The binder covers a largely helical surface of its target, an HTH arsR-type domain-containing protein. Leucine, alanine and other nonpolar residues make up much of this surface, with polar and charged groups scattered among them. The binder is a helical miniprotein of 70 residues, and each swap is named by its position in that chain. Every structure and binding outcome described here comes from computation, and none from measurement.

Target sequence: MPTKASGTPLTVLTACCAPVDSAVADDAAQSLATMFKALSDPARVKAMSMLLNAEEVCACDIADGIGKSQATASHHLSILRKAGLVTGEKRGTWVYYRAVPERLAAIGDALALGT

Starting binder sequence: SVAEEIAAELSPSELRRFREGFGDMLASERSERRLRIALAILREIVPDPETRRLVLLVILEAYERIRRRR

## Design 1: L42F and T51S

The starting binder serves as the first lead. Its L42, in helix 3, rests against target F36, and its T51, in helix 4, against target S40. Together, L42F and T51S are predicted to weaken binding. F42 still meets target F36, but S51 only grazes target S40, and binder V58 loses target L104. Removing the threonine methyl group may loosen the fit, although neither swap is tested alone.

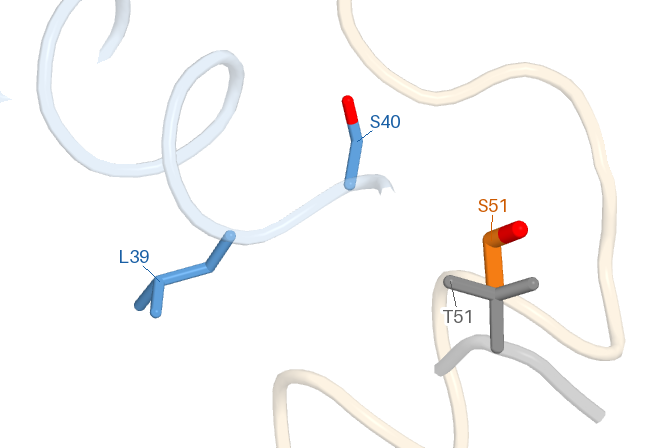
T51S beside target L39 and S40, with the old side chain in gray, the new one in orange and target residues in blue. The close-ups each come from a single predicted structure, whose polar contacts are dashed; a bond that most other predictions lack is treated as absent in the text.

## Design 2: E61Y

E61Y replaces a helix 4 glutamate that hydrogen-bonds to target S49 and N53. The design ranks lower than the current lead. The tyrosine lies against target L52 and makes neither bond, while binder V58 trades target V45 and L104 for L52. The bulky ring probably disturbs nearby packing as well as giving up polar contacts.

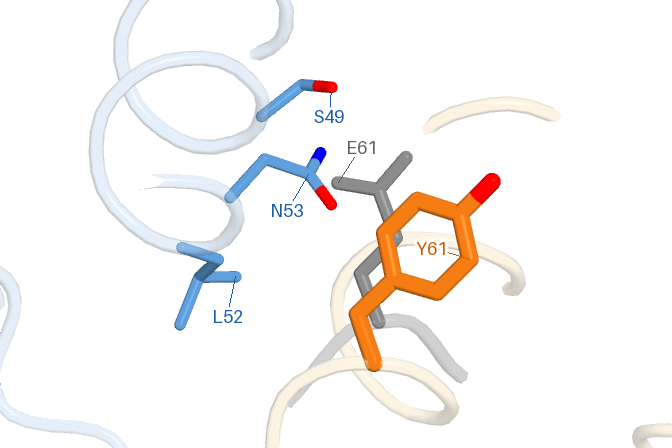
E61Y with target S49, L52 and N53.

## Design 3: V58K and E61R

Two positive charges enter helix 4. V58K replaces a valine nestled among target V45, M48, S49 and L104, and E61R removes the partner of target S49 and N53. Predicted binding is far weaker. The binder cannot be placed reliably, so no new contacts can be assigned. Burying a lysine in a mostly nonpolar patch is a plausible cause, but the arginine may share the cost.

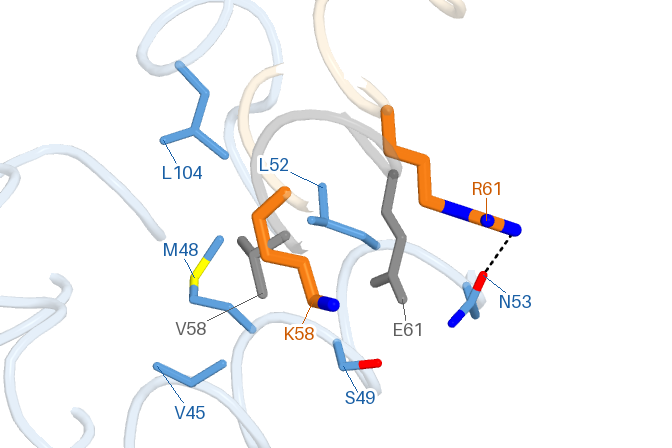
V58K and E61R with target V45, M48, S49, L52, N53 and L104.

## Design 4: Y63R

Y63R exchanges a helix 4 tyrosine that only brushes target A105. The swap is predicted to strengthen binding, and this design becomes the current lead. The arginine lies along target A105 and hydrogen-bonds to its backbone. A long, flexible hydrogen-bond donor is well suited to reaching a backbone carbonyl, and this gain appears to outweigh the loss of contact between binder V55 and target F36, and between binder V58 and target L104.

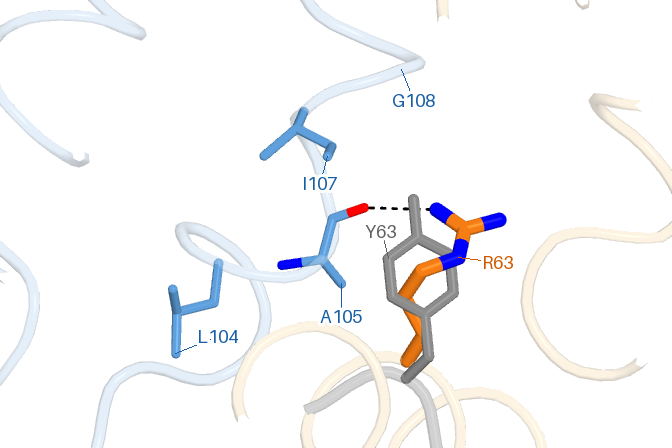
Y63R beside target L104, A105, I107 and G108.

## Design 5: E61D and R69E

In the current lead, binder E61 hydrogen-bonds to target S49, and binder R69, near the end of helix 4, forms a salt bridge with target E102. E61D shortens the first side chain and R69E reverses the charge of the second. The design ranks higher and becomes the current lead, carrying both swaps forward with Y63R.

D61 now sits against target L52, E69 has no lasting partner, and binder T51 gains target P42. These contacts do not readily explain the gain, since two polar interactions disappear. Exposed salt bridges often contribute little, and E69 may ease repulsion within the binder's arginine-rich tail.

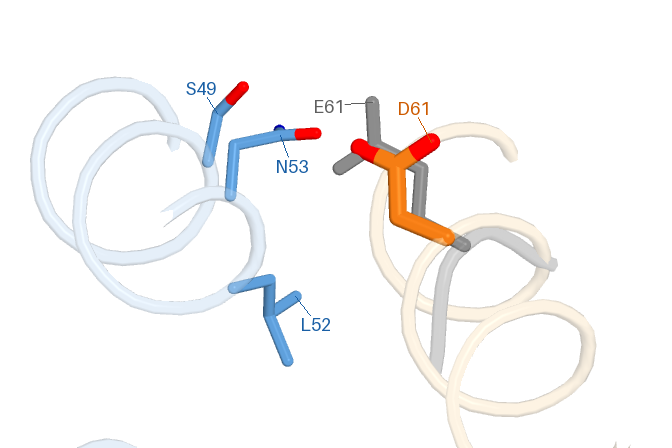
E61D with target S49, L52 and N53.

## Design 6: R63F and I66V

R63F removes the arginine bonded to target A105, while I66V trims a helix 4 isoleucine that touches target P101 and E102. The pair is predicted to destabilize the complex greatly. The binder shifts, with F63 only skimming target A105 and D109, and its helix 2 residues F22 and M25 lose target I107 and G108. V66 keeps both partners and adds target A105, so the missing backbone bond is the likelier cause, though this design cannot separate the swaps.

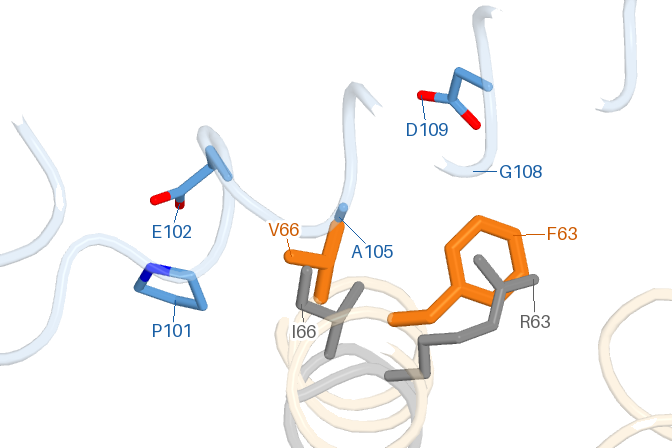
I66V and R63F with target P101, E102, A105, G108 and D109.

## Design 7: E4D and R63F

E4D shortens a helix 1 glutamate with no persistent target contact, and R63F again replaces the partner of target A105. The design is far inferior by the score. D4 makes no steady contact either, while F63 touches target A105 but cannot hydrogen-bond to it. The binder moves, its F22 and I37 parting from target I107 and L111. Position 63 seems responsible, as it alone of the two lies at the interface.

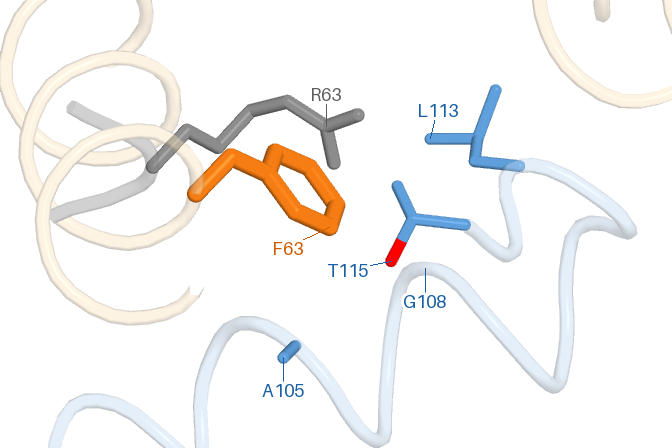
R63F with target A105, G108, L113 and T115.

## Design 8: I66V and E69R

I66V shrinks the side chain lying against target P101 and E102, and E69R returns arginine to a position that currently has no steady partner. Predicted binding is weaker. V66 adds target A105 to its contacts, and R69 recovers the salt bridge with target E102. The interface thus looks richer, and its contacts offer no explanation for the decline.

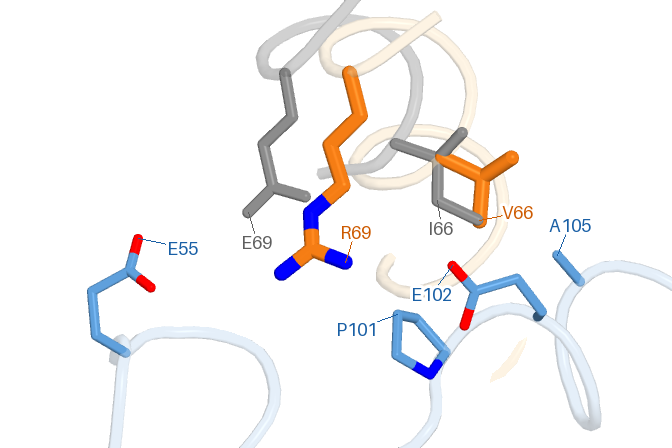
I66V and E69R with target E55, P101, E102 and A105.

## Design 9: I37R and D61Q

Binder I37, in helix 3, leans on target L111, and binder D61 on target L52. With I37R and D61Q, the design ranks lower. R37 leaves target L111 and makes only glancing contact with target A25, D26 and A29. Q61 keeps target L52 and adds hydrogen bonds to target S49 and N53. The lost nonpolar contact may cost more than these bonds return, but the two effects are not separated.

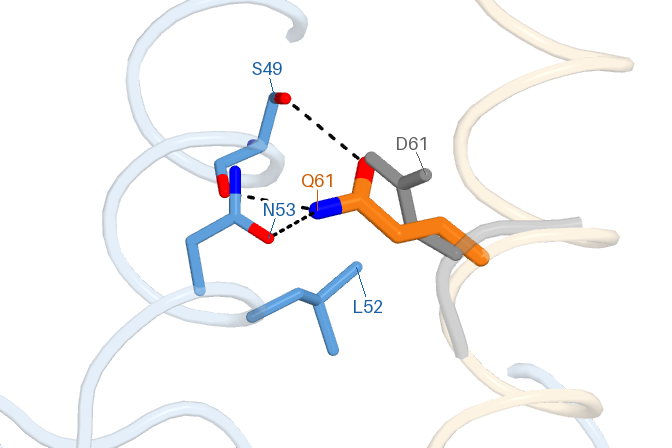
D61Q beside target S49, L52 and N53.

## Design 10: M25L and I66L

M25L changes a helix 2 methionine resting on target G108, and I66L reshapes the side chain against target P101 and E102. The swaps are predicted to weaken binding. L66 retains both partners, whereas L25 scarcely reaches target G108 and D109. Methionine's longer, unbranched chain may fit better against a glycine, though a cost at position 66 cannot be excluded.

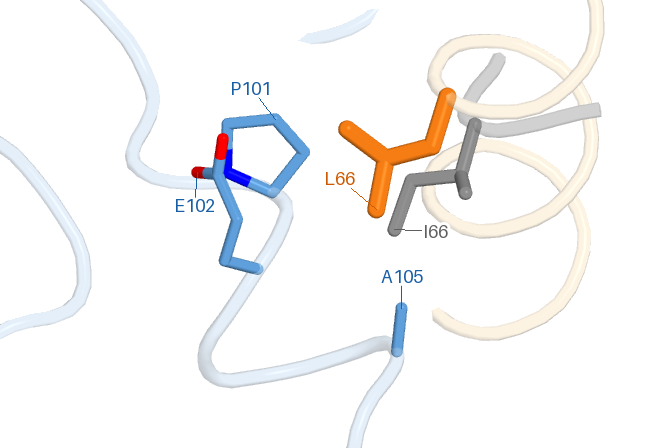
I66L with target P101, E102 and A105.

## Design 11: R63F

R63F is now made alone, replacing the arginine that bonds to the backbone of target A105. Predicted binding is far weaker. The ring touches target A105 without that bond, and binder F22, I37 and I41 lose target I107, L111 and A33, respectively, although some new packing appears elsewhere. This swap is therefore sufficient for a large loss, suggesting that the arginine helps seat the wider interface.

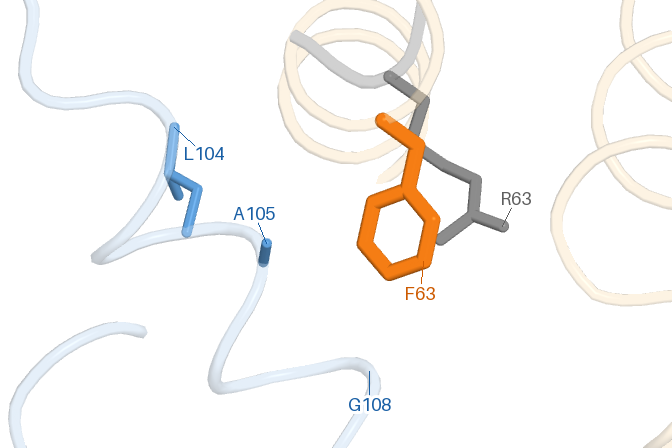
R63F beside target L104, A105 and G108.

## Design 12: E69R

The single swap E69R replaces the helix 4 glutamate that has no stable contact with the target. The design is inferior by the score. R69 forms its salt bridge with target E102 again, so the contacts do not account for the result. Glutamate is the preferred residue of the two in this background, perhaps because it offsets the binder's neighboring arginines.

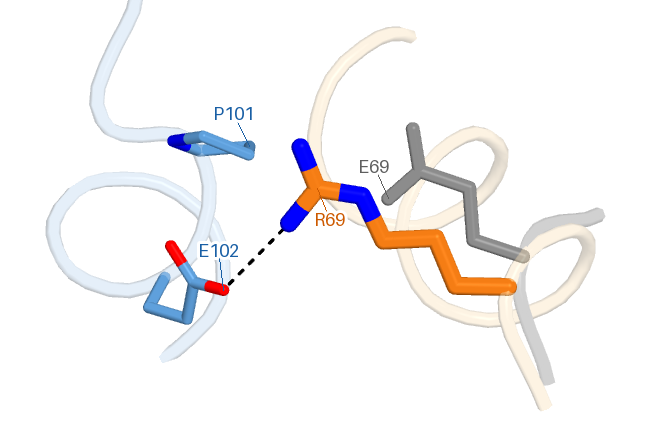
E69R with target P101 and E102.

## Design 13: D61R and R63Y

D61R replaces the aspartate against target L52, and R63Y puts the original tyrosine in place of the arginine bonded to target A105. The design ranks far lower. R61 keeps target L52 and hydrogen-bonds to target N53, but Y63 only grazes target A105 and L113. The binder shifts and its F22, R34 and I37 lose contacts. The resemblance to the R63F designs points to the loss of R63, though D61R may contribute.

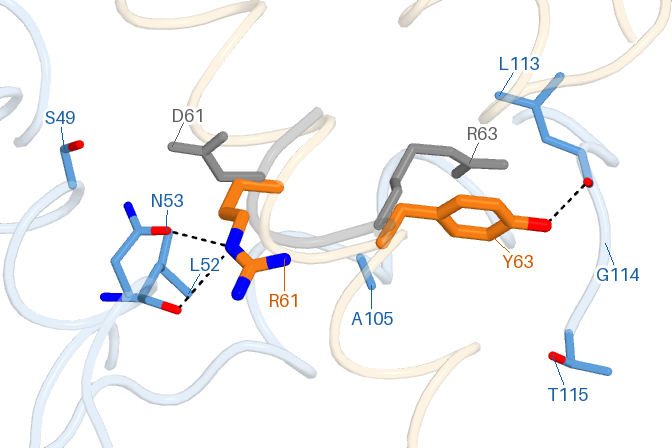
D61R and R63Y with target S49, L52, N53, A105 and L113 to T115.

## Design 14: F22R

F22R puts a charge in place of the helix 2 ring that lies against target I107. The swap is predicted to destabilize the complex severely. R22 instead meets target A112 and bonds to its backbone, while the binder shifts and its M25, R34 and I37 lose their packing against target G108, A112 and L111. The new bond apparently cannot replace a nonpolar contact that helps position helices 2 and 3.

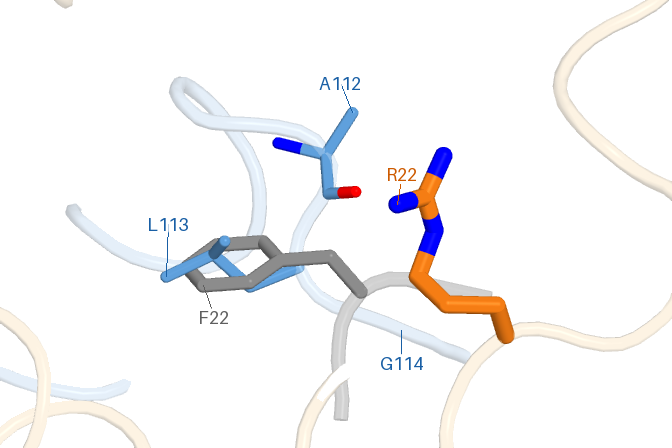
F22R with target A112, L113 and G114, the old binder overlaid on the new pose.

## Design 15: I66V

On its own, I66V removes one carbon from the side chain touching target P101 and E102. Predicted binding is essentially unchanged, and the current lead stays. V66 keeps both contacts and adds target A105, while binder F22 loses target I107. Valine seems adequate here, which implies that the losses in designs 6 and 8 come mainly from R63F and E69R.

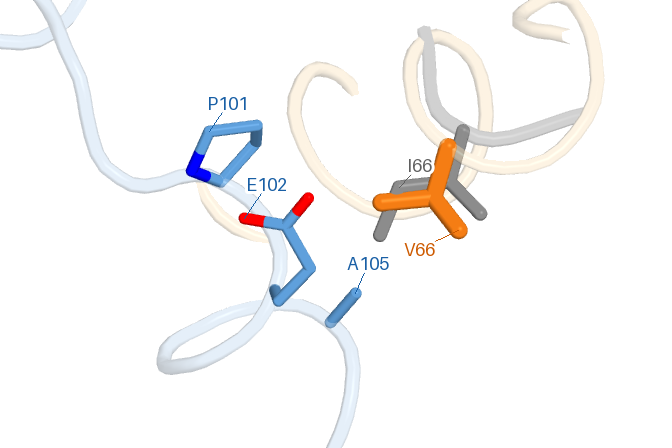
I66V beside target P101, E102 and A105.

## Design 16: I45T and R63F

I45T alters a helix 3 isoleucine that spans target A33, F36 and K37, and R63F replaces the arginine bonded to target A105. The design ranks far lower. The smaller, more polar T45 retains only target A33, F63 touches target A105 without a hydrogen bond, and binder F22, M25 and R34 lose contacts. Because R63F alone causes a large loss, the added cost of I45T is uncertain.

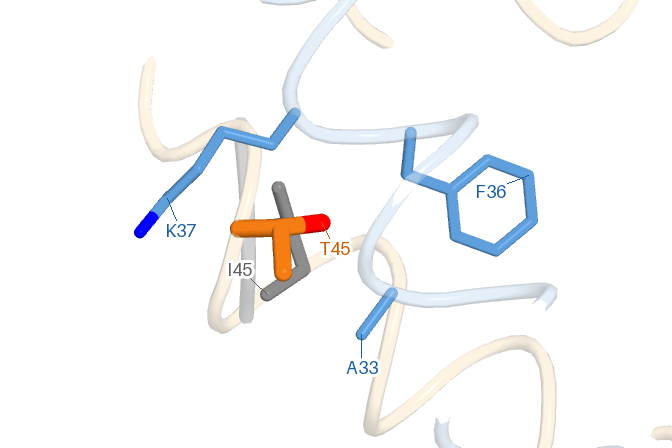
I45T with target A33, F36 and K37.

## What the predictions favor

The best design overall is design 5, which carries E61D, Y63R and R69E. It ranks far higher than the starting binder, and its interface is predicted with confidence.

Final binder sequence: SVAEEIAAELSPSELRRFREGFGDMLASERSERRLRIALAILREIVPDPETRRLVLLVILDARERIRRER

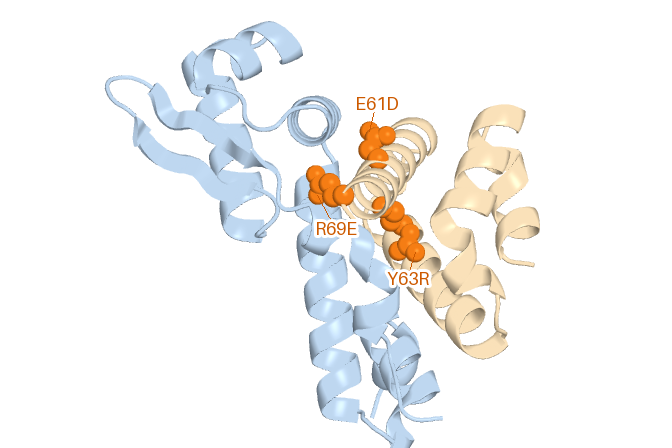
The whole final complex, with the target in pale blue, the binder in pale orange and the side chains that differ from the start as orange spheres.

The predictions favor a broad nonpolar face on the binder. Its I41, L42, I45 and V46 gather around target F36, while L54, V55, V58, I59 and A62 of helix 4 cover target L39, V45, L52, L104 and I107. Binder F22, M25 and I37 extend this face across target I107, G108 and L111. Phenylalanine is clearly preferred to arginine at position 22, whereas support for keeping binder M25, I37, L42, I45, T51 and V58 comes only from paired swaps.

Around this face, binder arginines reach the target backbone: R34 at G108, R63 at A105, and R65 at L51, L52 and A54. Of these, only position 63 is varied, and it strongly favors arginine. Binder position 66 accepts isoleucine or valine, and position 69 favors glutamate over arginine. Aspartate at 61 belongs to the best design, although its own contribution is never isolated.

The predictions argue against phenylalanine or tyrosine at binder position 63 and against positive charges in the nonpolar face. They also caution against valuing a new hydrogen bond or salt bridge for its own sake, since several designs gain one and still rank lower.